User: The target is an RNA-binding protein from Chitinophagaceae.

Target sequence: MGEYSLAEAIQQFLRKSRLKSPVQALQITDVWEQLMGKTIAKYTDSIKIYGDKLYITTAVAPLKQELLFQKDQILQRVNEALGEKTIREVIIT

Starting nanobody: QVQLVESGGGLVQVGGSLRLSCVVSGSLFLFVDVGWYRQAPGKRREMVADITVDGSTDYAGSVKGRFTISRDNAKKTSYLQMNNVKPEDTGVYYCRLGPEISYWGQGTQVTVSS

Computed backbone of the complex, before any changes:
């Protein structure tokens, strides 16, 4: 009971921490605009790293289709820009 | 798959005009800037003109006032209108789609003769 609750509290704190999540979110957002340009960044509803996966969300169907074609390049270029091979999969929703 | 096909190159006399086209397959065209580049023999590829998704243009100083870049979103095509061409305009002309993640065509030769 206590160990499970403590682990939940730690996870919730890390998720809400501005020192880790906000810095990582800013970095991926800037990388995304640099790689794809301002217009694609504008039509990207969210871009997030969770675990070893990169989640990219857009409501624009033609853009979603083009991003699906580019998943391998996106994976490669994002890992290069982050300076480590953190991402193992790109998920486009 | 994104493919870019340049056309319209050829032989043109000094002072003449030529219009290059870059036809893009796929909808990525609608979301990224288009650039035209050229490479003369023995030289590095250099920017000639750029046009944003919103239609803003930028030109290399050597072609400003003589070349005009445009884009037609319905045809997914970019044009480079080359007027008053000079011998130094000779080279292979390439279109480029996108910024860091980018795609290039195979190029079209432009040769300016006296």
């Amino acid at each position: 009971m206590g160990e499970y609750s403590l682990a939940e509290a730690i996870q919730q704190f890390l998720r809400k921490s501005r020192l880790k999540s906000p810095v990582q979110a800013l970095q991926i957002t800037d990388v995304w605009e640099q790689l794809m340009g301002k217009t694609i960044a504008k039509y990207t509803d969210s871009i997030k790293i969770y675990g070893d996966k990169l989640y990219i969300t857009t409501a624009v169907a033609p853009l979603k289709q083009e991003l699906l074609f580019q998943k391998d390049q996106i994976l490669q270029r994002v890992n290069e820009a982050l300076g480590e091979k953190t991402i193992r999969e790109v998920i486009i929703t | 798959q994104v493919q870019l096909v340049e056309s319209g190159g050829g032989l043109v006399q000094v002072g003449g005009s030529l219009r290059l086209s870059c036809v893009v397959s796929g909808s990525l065209f609608l979301f990224v800037d288009v650039g035209w580049y050229r490479q003369a023999p023995g030289k590095r590829r250099e920017m000639v003109a750029d046009i944003t998704v919103d239609g803003s243009t930028d030109y290399a100083g050597s072609v400003k006032g003589r070349f005009t870049i445009s884009r037609d979103n319905a045809k997914k095509t970019s044009y480079l209108q080359m007027n008053n061409v000079k011998p130094e305009d000779t080279g292979v002309y390439y279109c480029r789609l996108g910024p860091e993640i980018s795609y290039w065509g195979q190029g079209t030769q432009v040769t300016v003769s006296s």

All structures and binding outcomes here are computational estimates, and none has been measured.

Does Ile101→Met, numbering sequentially along the nanobody, improve predicted binding?

Model: Yes, predicted binding goes up, and this variant becomes the incumbent. In CDR3, Ile101 makes a backbone-to-backbone hydrogen bond with the target's Leu35 and lies against its Leu35, Met36, Gln73, Ile74 and Arg77. Methionine keeps the bond and trades Arg77 for Gln70, while the binder's Tyr103 stops resting against Gln70. A flexible, unbranched chain may fit better between these helical residues.

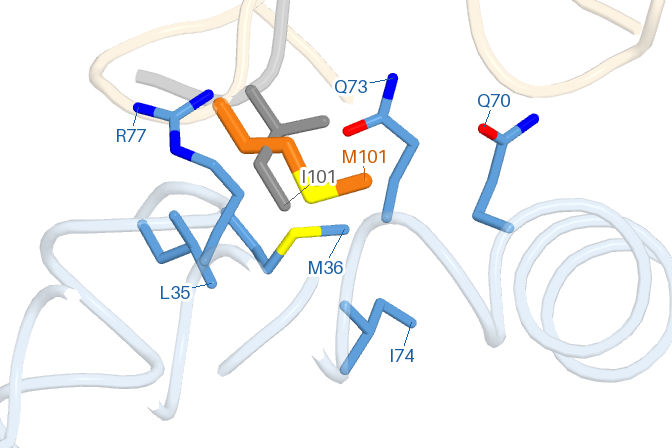
Ile101→Met near Leu35, Met36, Gln70, Gln73, Ile74 and Arg77, with the old side chain gray, the new one orange and target residues blue. Only one of the repeated predictions is pictured each time, with dashes for its possible hydrogen bonds; only those that persist from model to model count as bonds in the text.

User: What is the expected affinity change for Ser27→Thr?

Model: A large decrease. Ser27, in CDR1, touches the target's Glu66 and hydrogen-bonds to it through the backbone. The threonine variant cannot be placed reliably on the target. Its extra methyl might disturb the loop, but there are no dependable contacts to check that against.

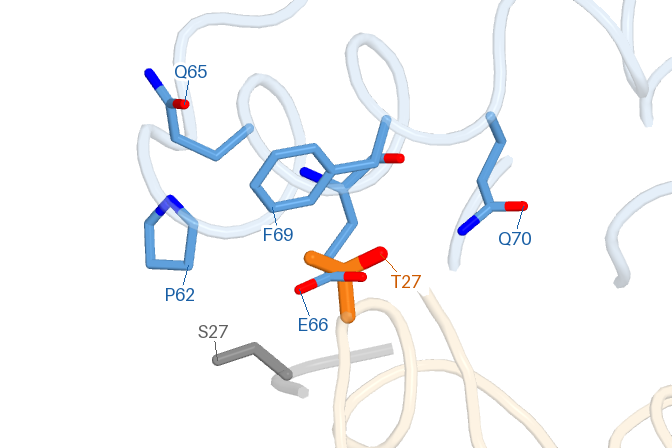
Ser27→Thr laid onto the earlier design's pose, near the target's Pro62, Gln65, Glu66, Phe69 and Gln70.

User: Is Ser27→Lys predicted to bind more tightly or more loosely than the incumbent?

Model: Far more loosely. Lysine could in principle pair with the target's Glu66, which serine contacts, but again no trustworthy binding arrangement emerges, so the cause is unclear. Ser27 stays.

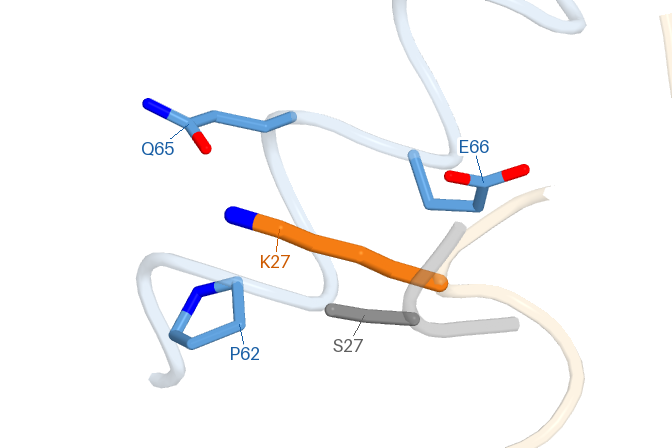
Ser27→Lys beside the target's Pro62, Gln65 and Glu66.

User: Does Gly26→Arg help?

Model: Yes, predicted binding rises greatly, and the change is carried forward. Gly26, in CDR1, only grazes the target's Glu66. Arginine forms a salt bridge with that acid and lies against both it and Phe69, while the binder's Pro99 gains contact with the target's Gly37. A long, positively charged side chain probably suits a spot offering both a carboxylate and an aromatic ring.

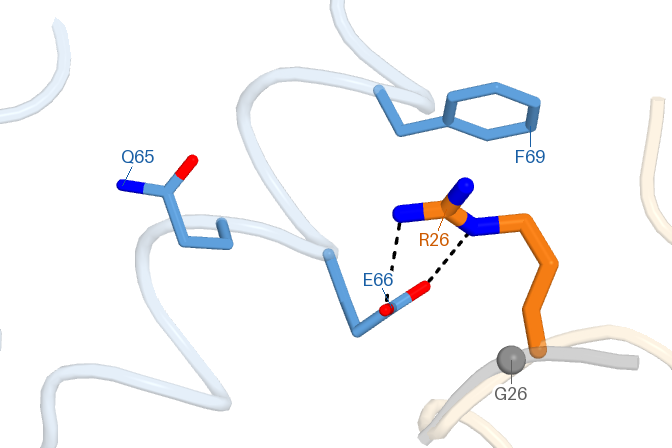
Gly26→Arg with the target's Gln65, Glu66 and Phe69.

User: What affinity change is expected from Tyr103→Trp?

Model: An increase, so tryptophan joins the incumbent. Tyr103, at the end of CDR3, by now touches and hydrogen-bonds to the target's Gln70 and Gln73. Tryptophan simply rests against Gln70, and the binder's Met101 loses a contact it had regained with the target's Arg77. The broader ring may cover Gln70 better, though the contacts alone don't explain the gain.

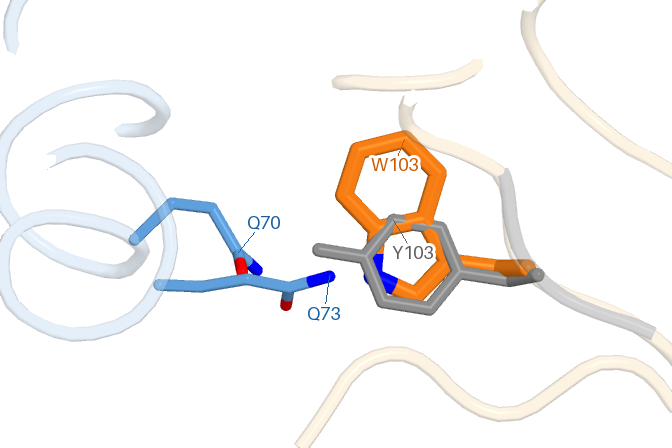
Tyr103→Trp with the target's Gln70 and Gln73.

User: Does Arg26→Gln hold the target more tightly or more loosely?

Model: More loosely, by prediction. Arginine's salt bridge to the target's Glu66 disappears, and neutral glutamine only brushes Glu66, Phe69 and Gln70. The binder's Ser27 recovers a backbone hydrogen bond to Glu66, but apparently that cannot replace arginine's charge and reach.

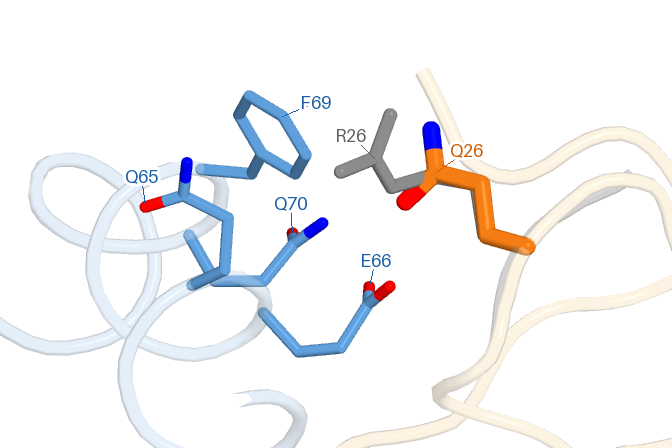
Arg26→Gln near the target's Gln65, Glu66, Phe69 and Gln70.

User: Does Phe31→Asn make it bind better?

Model: No, it is predicted to bind much worse. Phe31, in CDR1, sits on a hydrophobic patch formed by the target's Ile40, Val60, Pro62 and Leu63. With asparagine, the modelled complex is too uncertain to interpret. A small polar amide is probably a poor cover for that greasy surface.

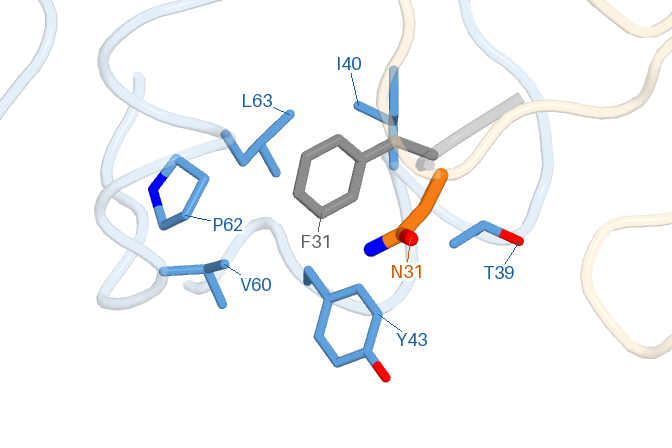
Phe31→Asn laid onto the earlier design's pose, by the target's Ile40, Val60, Pro62 and Leu63.

User: What is the expected effect of Phe31→Gly on affinity?

Model: A large decrease, again with no reliable placement. Glycine removes the ring that covers the target's Ile40, Val60, Pro62 and Leu63 without adding a polar side chain, suggesting that losing the ring is damaging in itself. It may also loosen the loop.

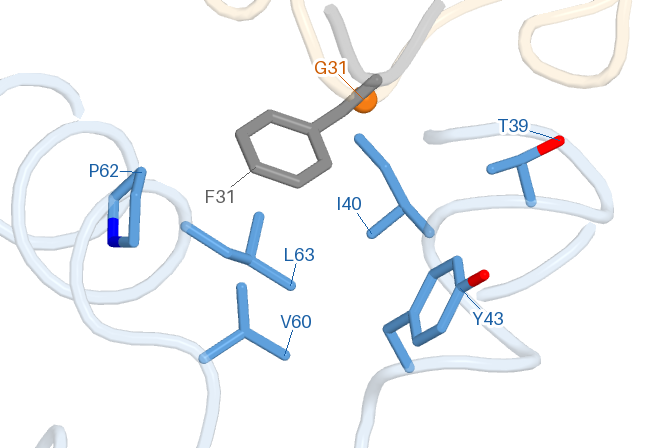
Phe31→Gly by the target's Ile40, Val60, Pro62 and Leu63.

User: Is Leu28→Val tighter or looser than the incumbent?

Model: Looser, in the prediction. Both side chains at this CDR1 position lie against the target's Glu66, so the contacts don't account for the difference. Valine is shorter and branches closer to the backbone, which could alter the fit or the loop's shape.

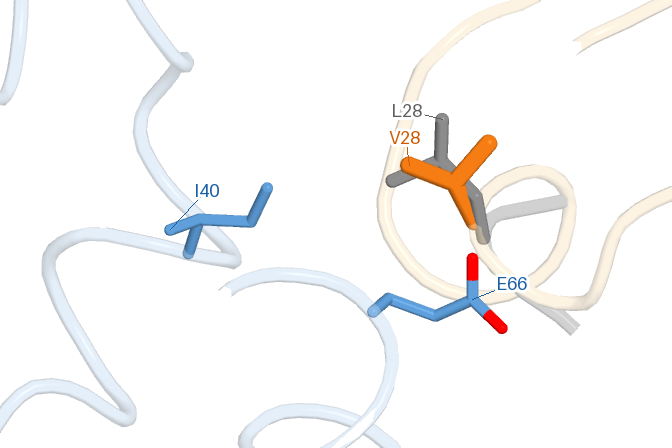
Leu28→Val with the target's Ile40 and Glu66.

User: Does Pro99→Asn improve binding?

Model: No, predicted binding stays about the same, and proline is retained. Pro99, in CDR3, rests on the target's Met36, whereas asparagine only skims Leu35, Met36 and Gly37. Proline's contact and rigidity therefore seem to contribute little that asparagine cannot match.

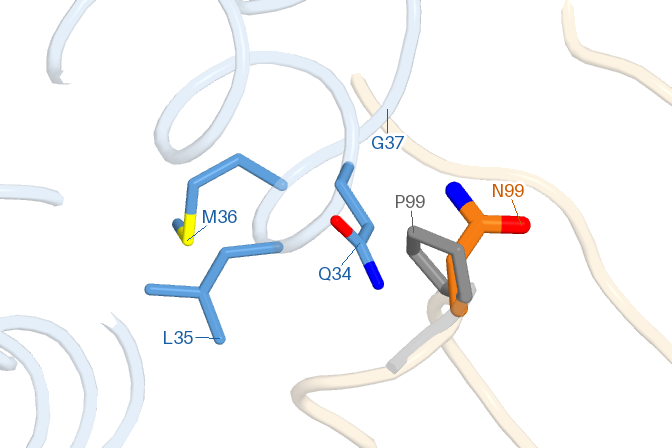
Pro99→Asn near the target's Gln34, Leu35, Met36 and Gly37.

User: What affinity change is expected for Arg26→Ile?

Model: A large decrease. Isoleucine loses the salt bridge to the target's Glu66 and the contact with Phe69, leaving glancing touches on Glu66 and Gln70. Glycine, glutamine and isoleucine all trail arginine, which points to length and positive charge as the useful features here.

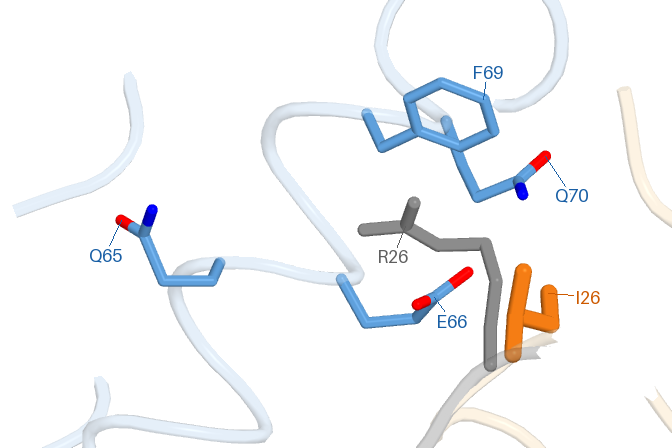
Arg26→Ile near the target's Gln65, Glu66, Phe69 and Gln70.

User: Does Met101→Tyr tighten or loosen binding?

Model: It is predicted to loosen it. Tyrosine preserves the backbone bond to the target's Leu35 and the contacts with Met36 and Gln73. It also leans on Leu35 and Arg77 and hydrogen-bonds to Gln70, but loses Ile74. Isoleucine reached Ile74 and also trailed methionine, so flexibility may matter as well as that contact.

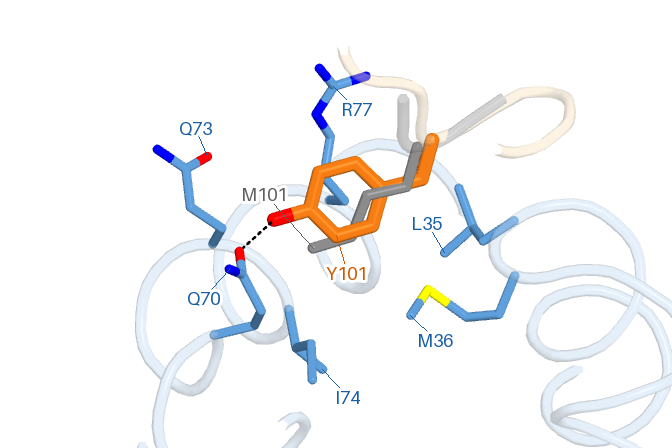
Met101→Tyr among the target's Leu35, Met36, Gln70, Gln73, Ile74 and Arg77.

User: Does Phe31→Leu give better binding?

Model: No, predicted binding is much worse. Leucine still meets the target's Ile40 and Leu63 but misses Val60 and Pro62. Being hydrophobic is apparently not enough, since the smaller side chain covers only part of the patch.

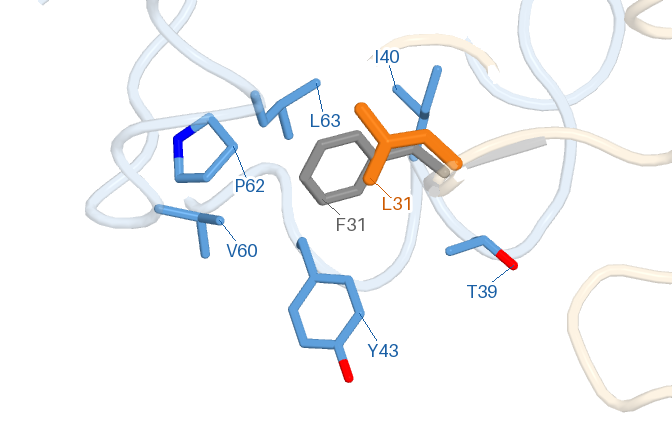
Phe31→Leu by the target's Ile40, Val60, Pro62 and Leu63.

User: What change in affinity is expected from Ser27→Gly?

Model: None to speak of, so serine stays. In the incumbent, Ser27 has only a faint contact with the target's Glu66. Glycine makes a backbone hydrogen bond to that residue, which needs no side chain. Serine's hydroxyl seems dispensable at this stage.

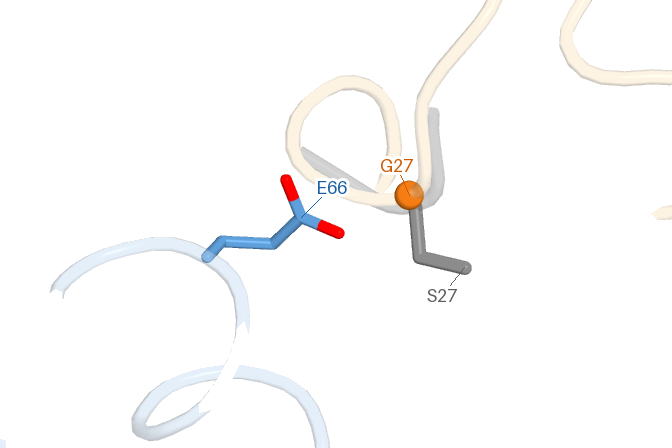
Ser27→Gly beside the target's Glu66.

User: Does Trp103→Ser bind more tightly or more loosely?

Model: Far more loosely, as modelled. Tryptophan rests on the target's Gln70, while serine makes no lasting contact. The binder's Glu100 also loses its contact with the target's Leu35, and Met101 loses both its backbone bond to Leu35 and its contact with Gln70. Ser27 gains a backbone bond to the target's Glu66, without rescuing the design. The large ring probably helps hold CDR3 in position.

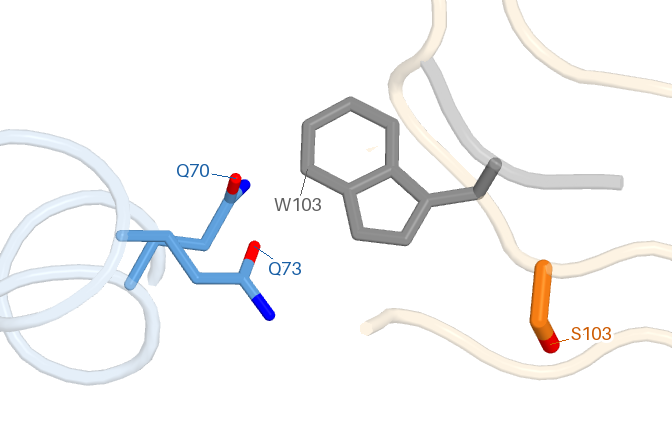
Trp103→Ser with the target's Gln70 and Gln73.

User: Does Val53→Thr strengthen binding?

Model: No, predicted binding is about the same, and valine remains. Val53, in CDR2, touches the target's Thr39. Threonine has nearly the same shape, keeps that contact and adds a hydrogen bond to Thr39. The bond may only repay the cost of taking the hydroxyl away from water.

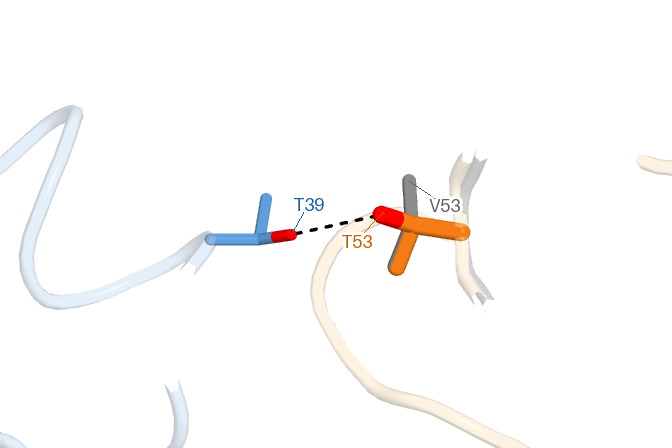
Val53→Thr beside the target's Thr39.

User: What is the expected affinity change with Phe31→Met?

Model: A large decrease. Methionine reaches the target's Ile40, Pro62 and Leu63 but not Val60. None of the replacements tried is seen to reach Val60, and a slender chain probably cannot cover the patch as a flat, rigid ring does.

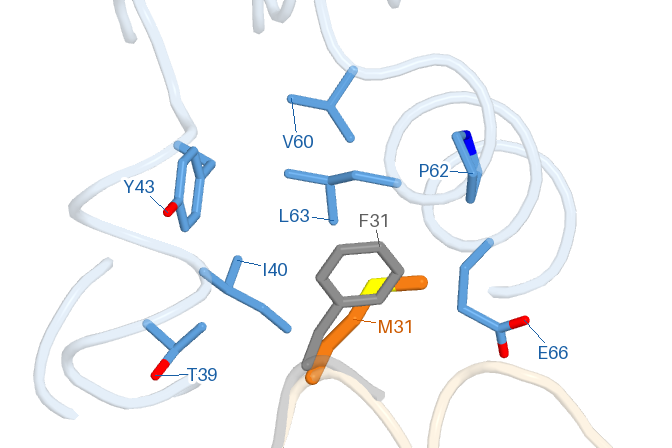
Phe31→Met by the target's Ile40, Val60, Pro62 and Leu63.

User: Is Val53→Phe a tighter or looser binder than the incumbent?

Model: Much looser, by prediction. Phenylalanine touches the target's Thr39 just as valine does and finds no new partner, so the contacts don't explain the drop. Since threonine is tolerated, size is a plausible cause: the ring may crowd the interface or nearby loops.

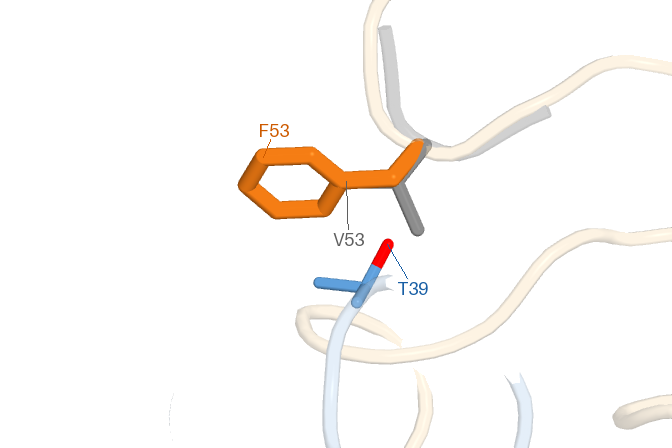
Val53→Phe beside the target's Thr39.

User: Does Ser27→Lys improve binding when made on the present incumbent?

Model: No, predicted binding stays about the same, and serine is kept. Serine brushes the target's Glu66, and lysine brushes Pro62 and Glu66 without forming a salt bridge. The same change was very damaging before the binder had Arg26 and Trp103. Perhaps the improved interface depends less on position 27, though neither change can be singled out as the reason.

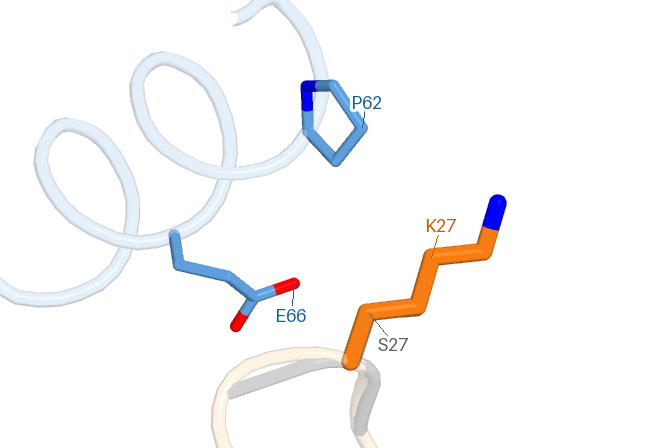
Ser27→Lys beside the target's Pro62 and Glu66.

User: Which design is best overall?

Model: The incumbent, carrying Gly26→Arg + Ile101→Met + Tyr103→Trp. It is predicted to bind far better than the starting nanobody, and its interface is modelled with confidence.

Final sequence: QVQLVESGGGLVQVGGSLRLSCVVSRSLFLFVDVGWYRQAPGKRREMVADITVDGSTDYAGSVKGRFTISRDNAKKTSYLQMNNVKPEDTGVYYCRLGPEMSWWGQGTQVTVSS

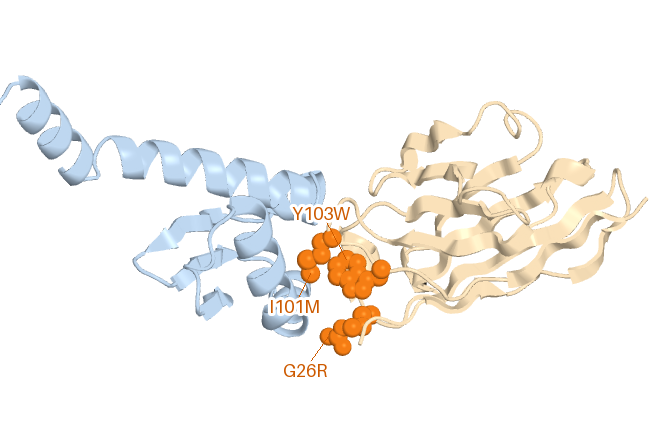
The whole final complex, with the target pale blue, the binder pale orange and the side chains that differ from the start as orange spheres.

User: What does this target want from a binder?

Model: In CDR1, the predictions favor phenylalanine at 31, spanning the target's Ile40, Val60, Pro62 and Leu63, and arginine at 26, pairing with its Glu66 and lying against Phe69. Leucine is preferred to valine at 28.

In CDR3, they favor flexible, hydrophobic methionine at 101, between the target's Met36, Gln70, Gln73 and Ile74, with its backbone bonded to Leu35. Position 103 does best with a large aromatic ring against the target's Gln70, tryptophan more than tyrosine. The binder's Glu100 touches the target's Gln34 and Leu35 and makes a backbone hydrogen bond with Arg77, but its importance is untested.

There is some freedom elsewhere: valine or threonine at 53, proline or asparagine at 99, and, in the improved design, serine, glycine or lysine at 27. Threonine at 27 fares badly in the earlier design, the only one in which it is tried.

The predictions argue against smaller or nonaromatic residues at 31, shorter uncharged ones at 26, tyrosine at 101, a tiny side chain at 103 and a bulky ring at 53. An added hydrogen bond is no guarantee of a predicted gain on this surface, where close fit and a well-placed charge appear to count for more.